Mutating a nanobody against an AB hydrolase-1 domain-containing protein

The starting design is a 118-residue nanobody set against a largely helical surface of this protein from Rotaria sp. Silwood2. All structures and binding changes here come from computation, not experiment.

Target: MDSRAHGRSSSSSVNITYDLMTSDVVSLLDYLGFSKIHFVGWSDGGIIGLNLAMNYPDTLYSLFAFAAHYYSSGGNNAYMPPVFAAYFKRTQAEYEAFNPNKPYEIFLNDLLTMWANYPKWAKVDFEKIPSDLPVWIVAGDHEEVINREQTDTMAGWISQAGELILL

Starting nanobody: QVQLQESGGGLVQPGGSLRLSCAASGSISGFLLMGWYRQVPGKERELVATILDDGTTFFADSARGRFTISRGNAKNTVYLQMNNLKPEDTAVYYCWSMKNFGLPGFTWGQGTQVTVSS

Modelled complex:
Amino acid sequence: MDSRAHGRSSSSSVNITYDLMTSDVVSLLDYLGFSKIHFVGWSDGGIIGLNLAMNYPDTLYSLFAFAAHYYSSGGNNAYMPPVFAAYFKRTQAEYEAFNPNKPYEIFLNDLLTMWANYPKWAKVDFEKIPSDLPVWIVAGDHEEVINREQTDTMAGWISQAGELILL
Amino acid sequence: QVQLQESGGGLVQPGGSLRLSCAASGSISGFLLMGWYRQVPGKERELVATILDDGTTFFADSARGRFTISRGNAKNTVYLQMNNLKPEDTAVYYCWSMKNFGLPGFTWGQGTQVTVSS
């Protein structure tokens, strides 16, 4: 029986792209010989960190999820510091250098689709996170990219979590 | 802060055409991407078309060949020309933008309804 049916097939709140990126992180840790790590994730990295905590908690000593959200429609109209604009352009250049024969259009369309629709987590998904795993849910003030409701909700759903609001 | 307003939706017969407009209030210089999503209730949002700051355009397979996307000149407006419309194109169409600093956030419009039926 395909083991993926047990680990991935039933979650309505986790899209395949985040699941794939999360499994790639696990594969990288196995390749490097690390059994457990402290994870700090920003934006999509924060969402991947939460996915690790839900589905591969034995890989984590602790999680710091910065500017993550649990539901894609909770995104925002806020702007980010200029460093994020440079990051976005660098990501395109890195993709083209690493993937010279694959259309950037397909990559960008997939990424934009993922951001418009995922994640779609509910409280039950956060209940998968072991209560002994240290978790910090971090965001800036309400002028930041992520709606404060997202941060407050996730911190409330993870009973052991700390919540940090940075200025 | 950019705010977006969609217009141009409506009821159209199969095979017909519509032109959607998305007007931005505020400066749109320096944004990286603008485009259109559509959503049928109960389904995921579908990317329809994207236009980059250099004029490059991308399309979903369902739209390629029938739709075109363009920017108005001075450039507070993005247009989606939709030709040969099919009942499957019925949805709420949302304009969106990602200005300079949009990761992970999008700026969304309020949506305009397109209904294709006889």

Numbering runs sequentially along each chain, without an antibody scheme. The binder's framework, CDR2 and CDR3 lie along the target's helix from E105 to N117, and binder R64 forms a salt bridge with target E105. Binder L32 and L33, in CDR1, rest against target F88.

Q: Binder F58 touches target E105 and L108, and binder L103 touches target W115. With F58->Y + L103->P, would predicted binding get stronger?

A: Yes, and this becomes the running best. Y58 adds target Y104, while P103 fits against target D44, H69 and W115. Binder S97 and K99 gain hydrogen bonds to target N77. Proline may steady CDR3, but neither mutation can take sole credit.

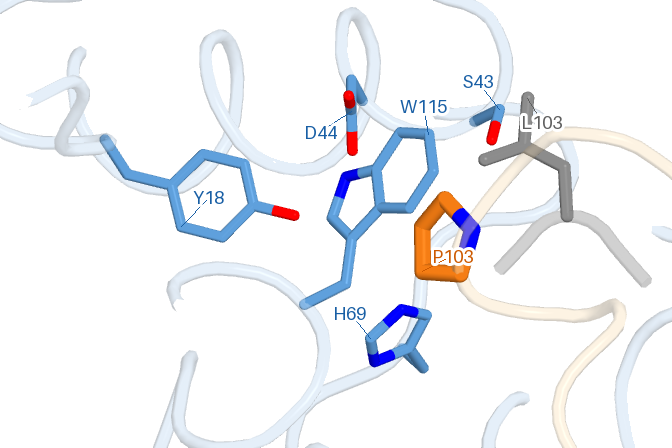
L103->P near target D44, H69 and W115, with the old binder laid onto the new pose, the old side chain gray, the new orange and target residues blue. In every panel, a dashed line is a polar contact in that particular model; only those that persist from model to model count as bonds in the text.

Q: Binder S29, in CDR1, has no consistent contact. How does S29->N affect the computed favourability of binding?

A: It is about the same, so the running best stands. N29 only grazes target Y79, and the hydrogen bonds to target N77 disappear.

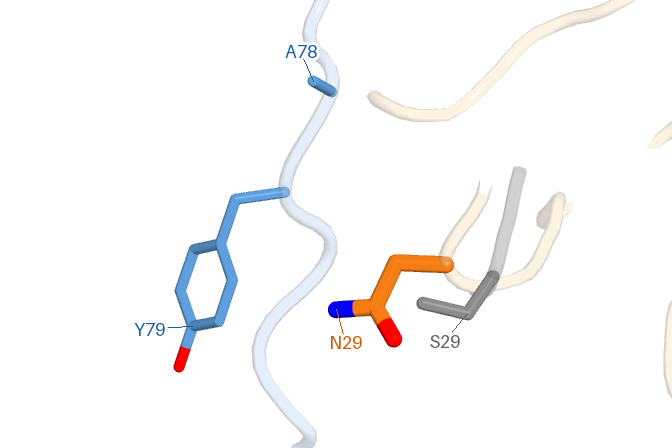
S29->N beside target A78 and Y79.

Q: Binder K99, in CDR3, touches target N77, A78 and Y79, its backbone bonding to N77, while S29 sits free. Should S29->N + K99->I be avoided?

A: Not necessarily; the pair is predicted to be neutral and is not kept. N29 brushes target Y79, and I99 meets target N77 and A78 without the hydrogen bond. Added packing by binder F101 and F106 may offset that loss.

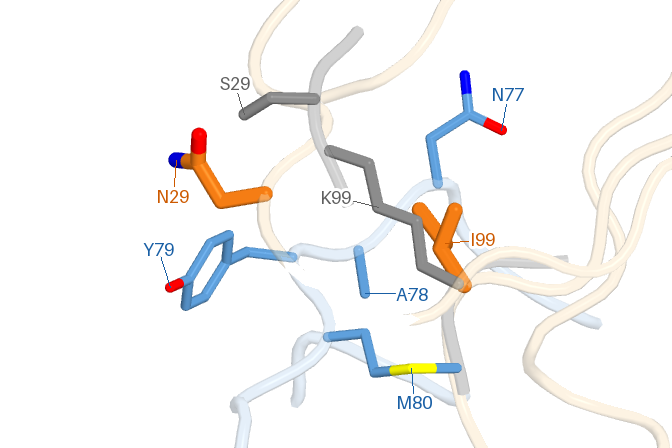
S29->N + K99->I along target N77, A78, Y79 and M80.

Q: Binder L52, in CDR2, leans on target F88. Would the nanobody bind better or worse after L52->W?

A: Worse, by prediction, so leucine stays. Tryptophan reaches target F88, K89 and L108, but binder L33 loses F88, and S97 and K99 lose their bonds to target N77. The bulky ring probably displaces its neighbours.

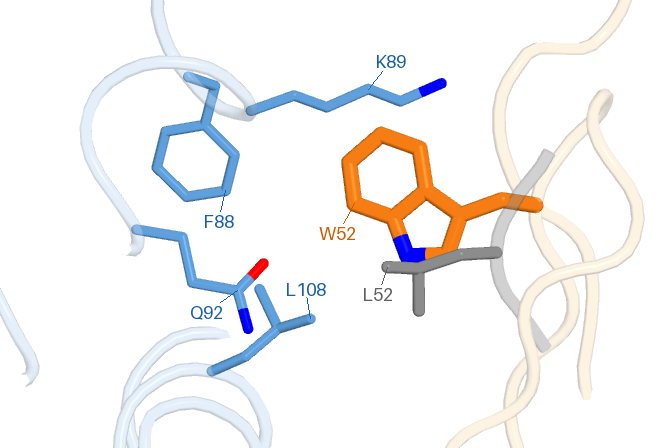
L52->W near target F88, K89 and L108.

Q: Binder L33 contacts target F88 and L108, and G102 in CDR3 skims target W115. Where does L33->N + G102->N belong: stronger binder, weaker binder or no change?

A: A far weaker binder is predicted, and it is dropped. No reliable bound arrangement emerges. A polar amide may suit this greasy patch poorly, or the loop may need glycine's flexibility; the causes cannot be separated.

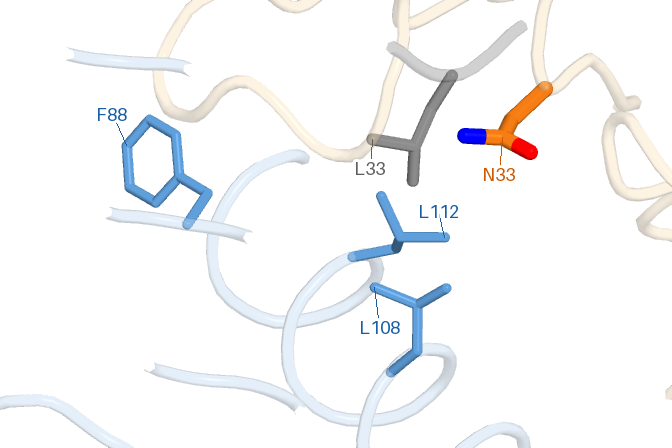
L33->N near target F88, L108 and L112.

Q: Binder K99 lies along target N77 to Y79. Would ordering K99->I alone give me a better binder?

A: No, an equivalent one is expected, and the running best holds. I99 touches only target N77, suggesting that lysine's charge and wider reach matter little here.

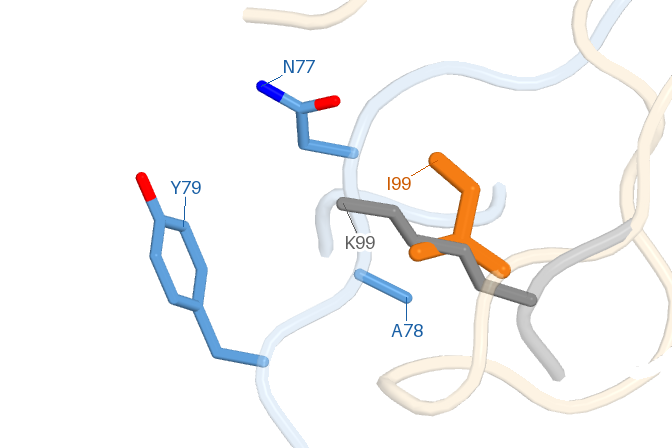
K99->I beside target N77, A78 and Y79.

Q: Binder F101, in CDR3, nestles among target F88, L108, L111 and W115. If the binder carried F101->L, would binding strengthen?

A: No, predicted binding stays about level, and F101 is retained. Leucine keeps only target F88, and the hydrogen bonds to target N77 go. The contacts do not explain why this costs so little.

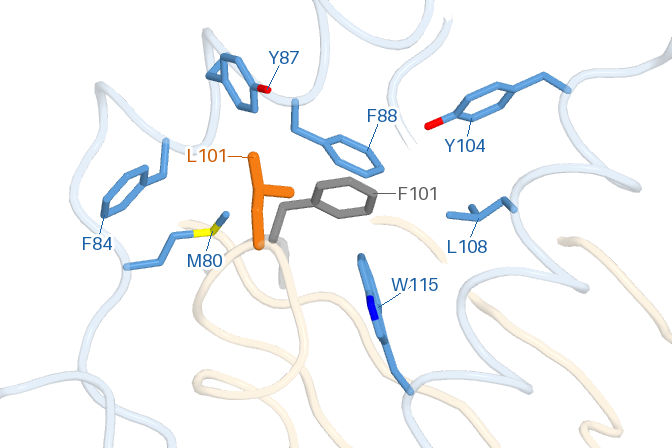
F101->L among target F88, L108 and W115.

Q: Binder Y58 rests on target Y104, E105 and L108, and F101 occupies the hydrophobic patch. How does Y58->L + F101->Y affect the modelled favourability of binding?

A: It goes down, and the variant is set aside. L58 loses target Y104, Y101 finds no stable partner, and the nanobody shifts, breaking the links from binder F59 and R64 to target E105. Losing the ring at 58 or bringing a hydroxyl to a nonpolar site could be responsible.

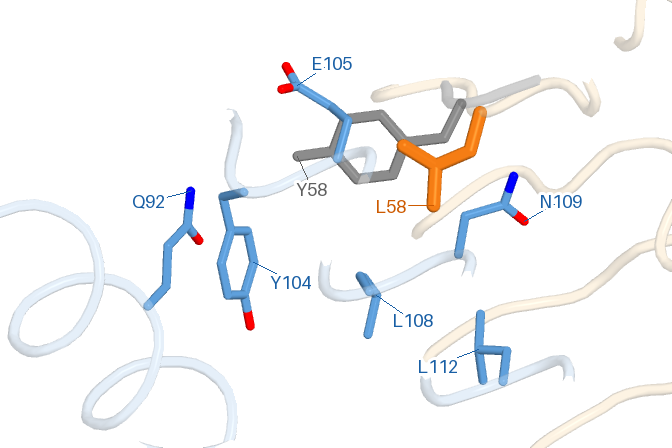
Y58->L near target Y104, E105 and L108.

Q: Binder F31 in CDR1 grazes target N77, G105 in CDR3 grazes target N77 and V145, and F101 sits in its patch. Should F31->N + F101->L + G105->Q be avoided?

A: Yes, predicted binding drops, so none is kept. None of the new residues holds a contact, the pose moves, and binder P103 leaves target W115. Since F101->L alone is neutral, the other mutations or the combination are the likely cause.

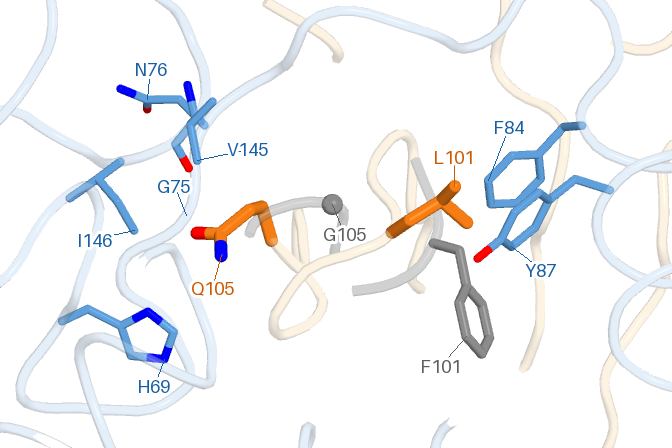
F101->L + G105->Q with target F84, Y87 and V145.

Q: Binder Y58 touches target Y104, E105 and L108, and P103 touches target D44, H69 and W115. Is binding better or worse after Y58->F + P103->S?

A: Worse, in the prediction, so Y58 and P103 remain. F58 loses target Y104, S103 makes no lasting contact, and binder F101 loses target W115. Serine may leave CDR3 looser, though the missing tyrosine hydroxyl could also matter.

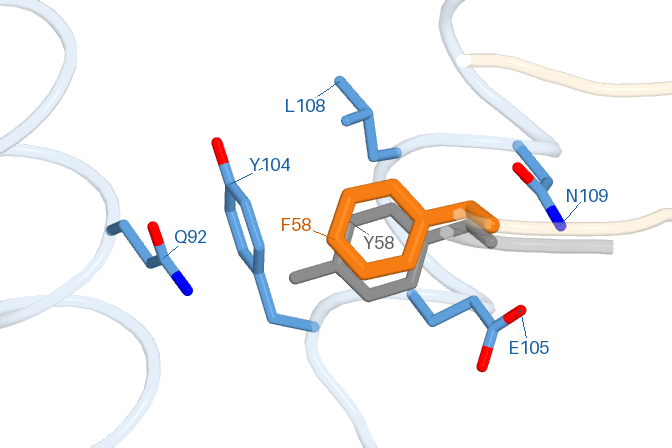
Y58->F near target Y104, E105 and L108.

Q: Binder Y58 spans target Y104, E105 and L108. Is Y58->T alone a stronger binder, a weaker binder or no change?

A: A weaker binder, as computed, and it is discarded. Threonine touches target E105 and hydrogen-bonds to target N109, but gives up Y104 and L108. A small polar group apparently cannot replace the ring's coverage.

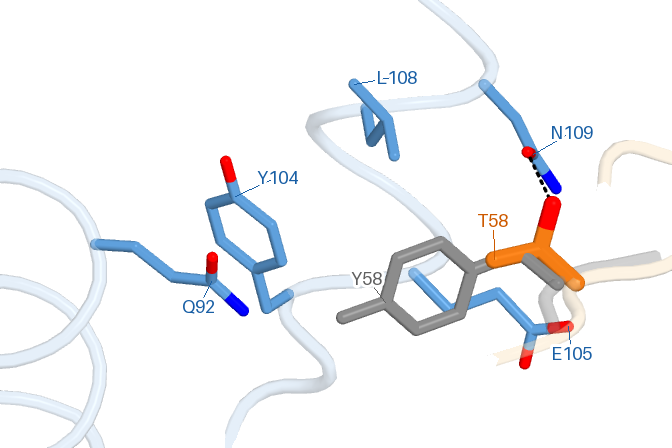
Y58->T near target Y104, E105, L108 and N109.

Q: Binder D54, in CDR2, forms a salt bridge with target K89. Would ordering D54->Y give me a better binder?

A: No, a comparable one is predicted, so D54 stays. Tyrosine lies against target K89 and hydrogen-bonds to target Q92, seemingly an even trade for the charge pair.

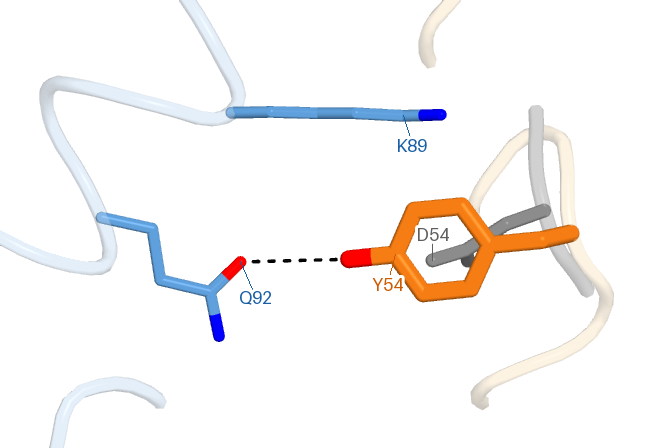
D54->Y beside target K89 and Q92.

Q: Binder L52 touches target F88, Y58 covers target Y104, E105 and L108, and F59's backbone bonds to target E105 and N109. Would L52->Q + Y58->W + F59->S strengthen binding?

A: No, it is predicted to weaken, and the running best is unchanged. Q52 and S59 lose their hold, W58 meets only target N109, and binder R64's salt bridge breaks. This edge of the interface seems to loosen, with no single mutation clearly to blame.

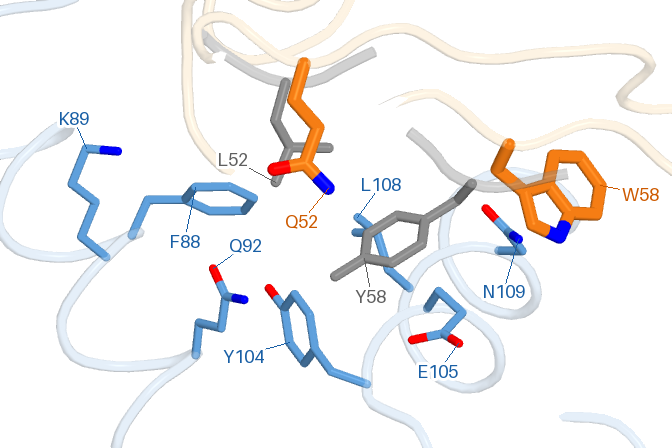
L52->Q + Y58->W near target F88, E105 and N109.

Q: Binder S29 sits free, W96 in CDR3 touches target L112, and K99 lies along target N77 to Y79. How does S29->N + W96->M + K99->I affect the computed favourability of binding?

A: It goes up, and all three enter the running best. N29 meets target Y79 and M80, bonding to M80's backbone, and I99 meets target A78 and M80. M96 has no regular contact, yet the other two without it are neutral. Removing tryptophan's bulk may let their loops settle against the target.

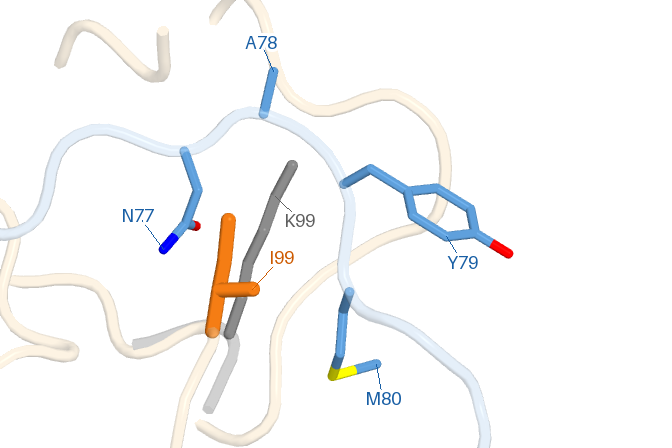
K99->I along target N77, A78, Y79 and M80.

Q: Binder P104, in CDR3, shares a backbone hydrogen bond with target G75. Should P104->G be avoided?

A: No, it boosts predicted binding and is carried forward. Glycine only brushes target H69, G75, V145 and I146, but binder P103 gains target S43, I99 gains target Y79, and L33 regains target F88. Added flexibility probably helps the neighbours seat themselves.

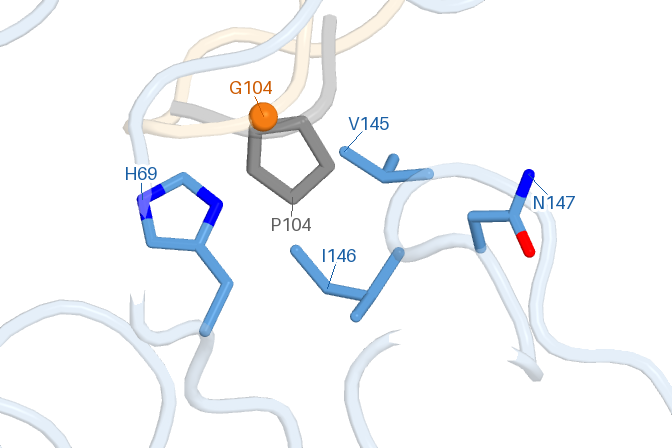
P104->G near target H69, V145 and I146.

Q: Binder M98, in CDR3, lies against target L112 and W115. Would the nanobody bind better or worse after M98->K?

A: Better, by prediction, and it joins the running best. K98 keeps the same partners, plausibly through its hydrocarbon stem. Backbone bonding to target A78 moves from binder I28 to N29 and G30. The local contacts do not explain the gain.

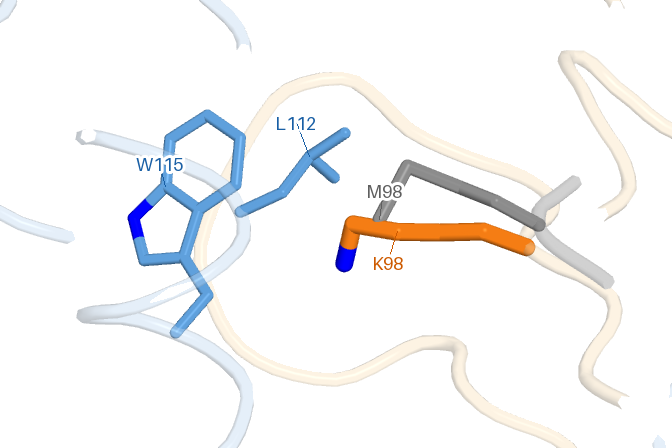
M98->K against target L112 and W115.

The overall best carries S29->N + F58->Y + W96->M + M98->K + K99->I + L103->P + P104->G. It is predicted to bind far better than the start, with a confidently modelled interface.

Final nanobody: QVQLQESGGGLVQPGGSLRLSCAASGSINGFLLMGWYRQVPGKERELVATILDDGTTYFADSARGRFTISRGNAKNTVYLQMNNLKPEDTAVYYCMSKINFGPGGFTWGQGTQVTVSS

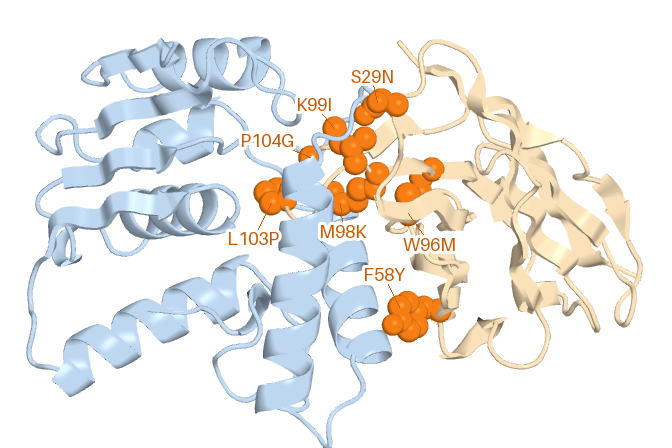
The whole final complex, with the target pale blue, the binder pale orange and side chains that differ from the start as orange spheres.

The predictions favor nonpolar coverage of target F88, L108, L112 and W115, supplied by binder L33, L52, F101 and the stem of K98, although leucine is tolerated at 101. They favor tyrosine at binder 58, beside the F59 backbone bonds and R64 salt bridge that hold target E105. In CDR3 they favor proline at 103, against target D44, H69 and W115, followed by a flexible glycine. Methionine at 96 is favored together with N29 and I99, which line the target loop around A78. Binder 54 accepts aspartate or tyrosine.

They disfavor tryptophan at 52 and threonine at 58. Combinations placing polar side chains at 33, 52, 101 or 103 also fare worse in prediction, though those mutations are never tested singly.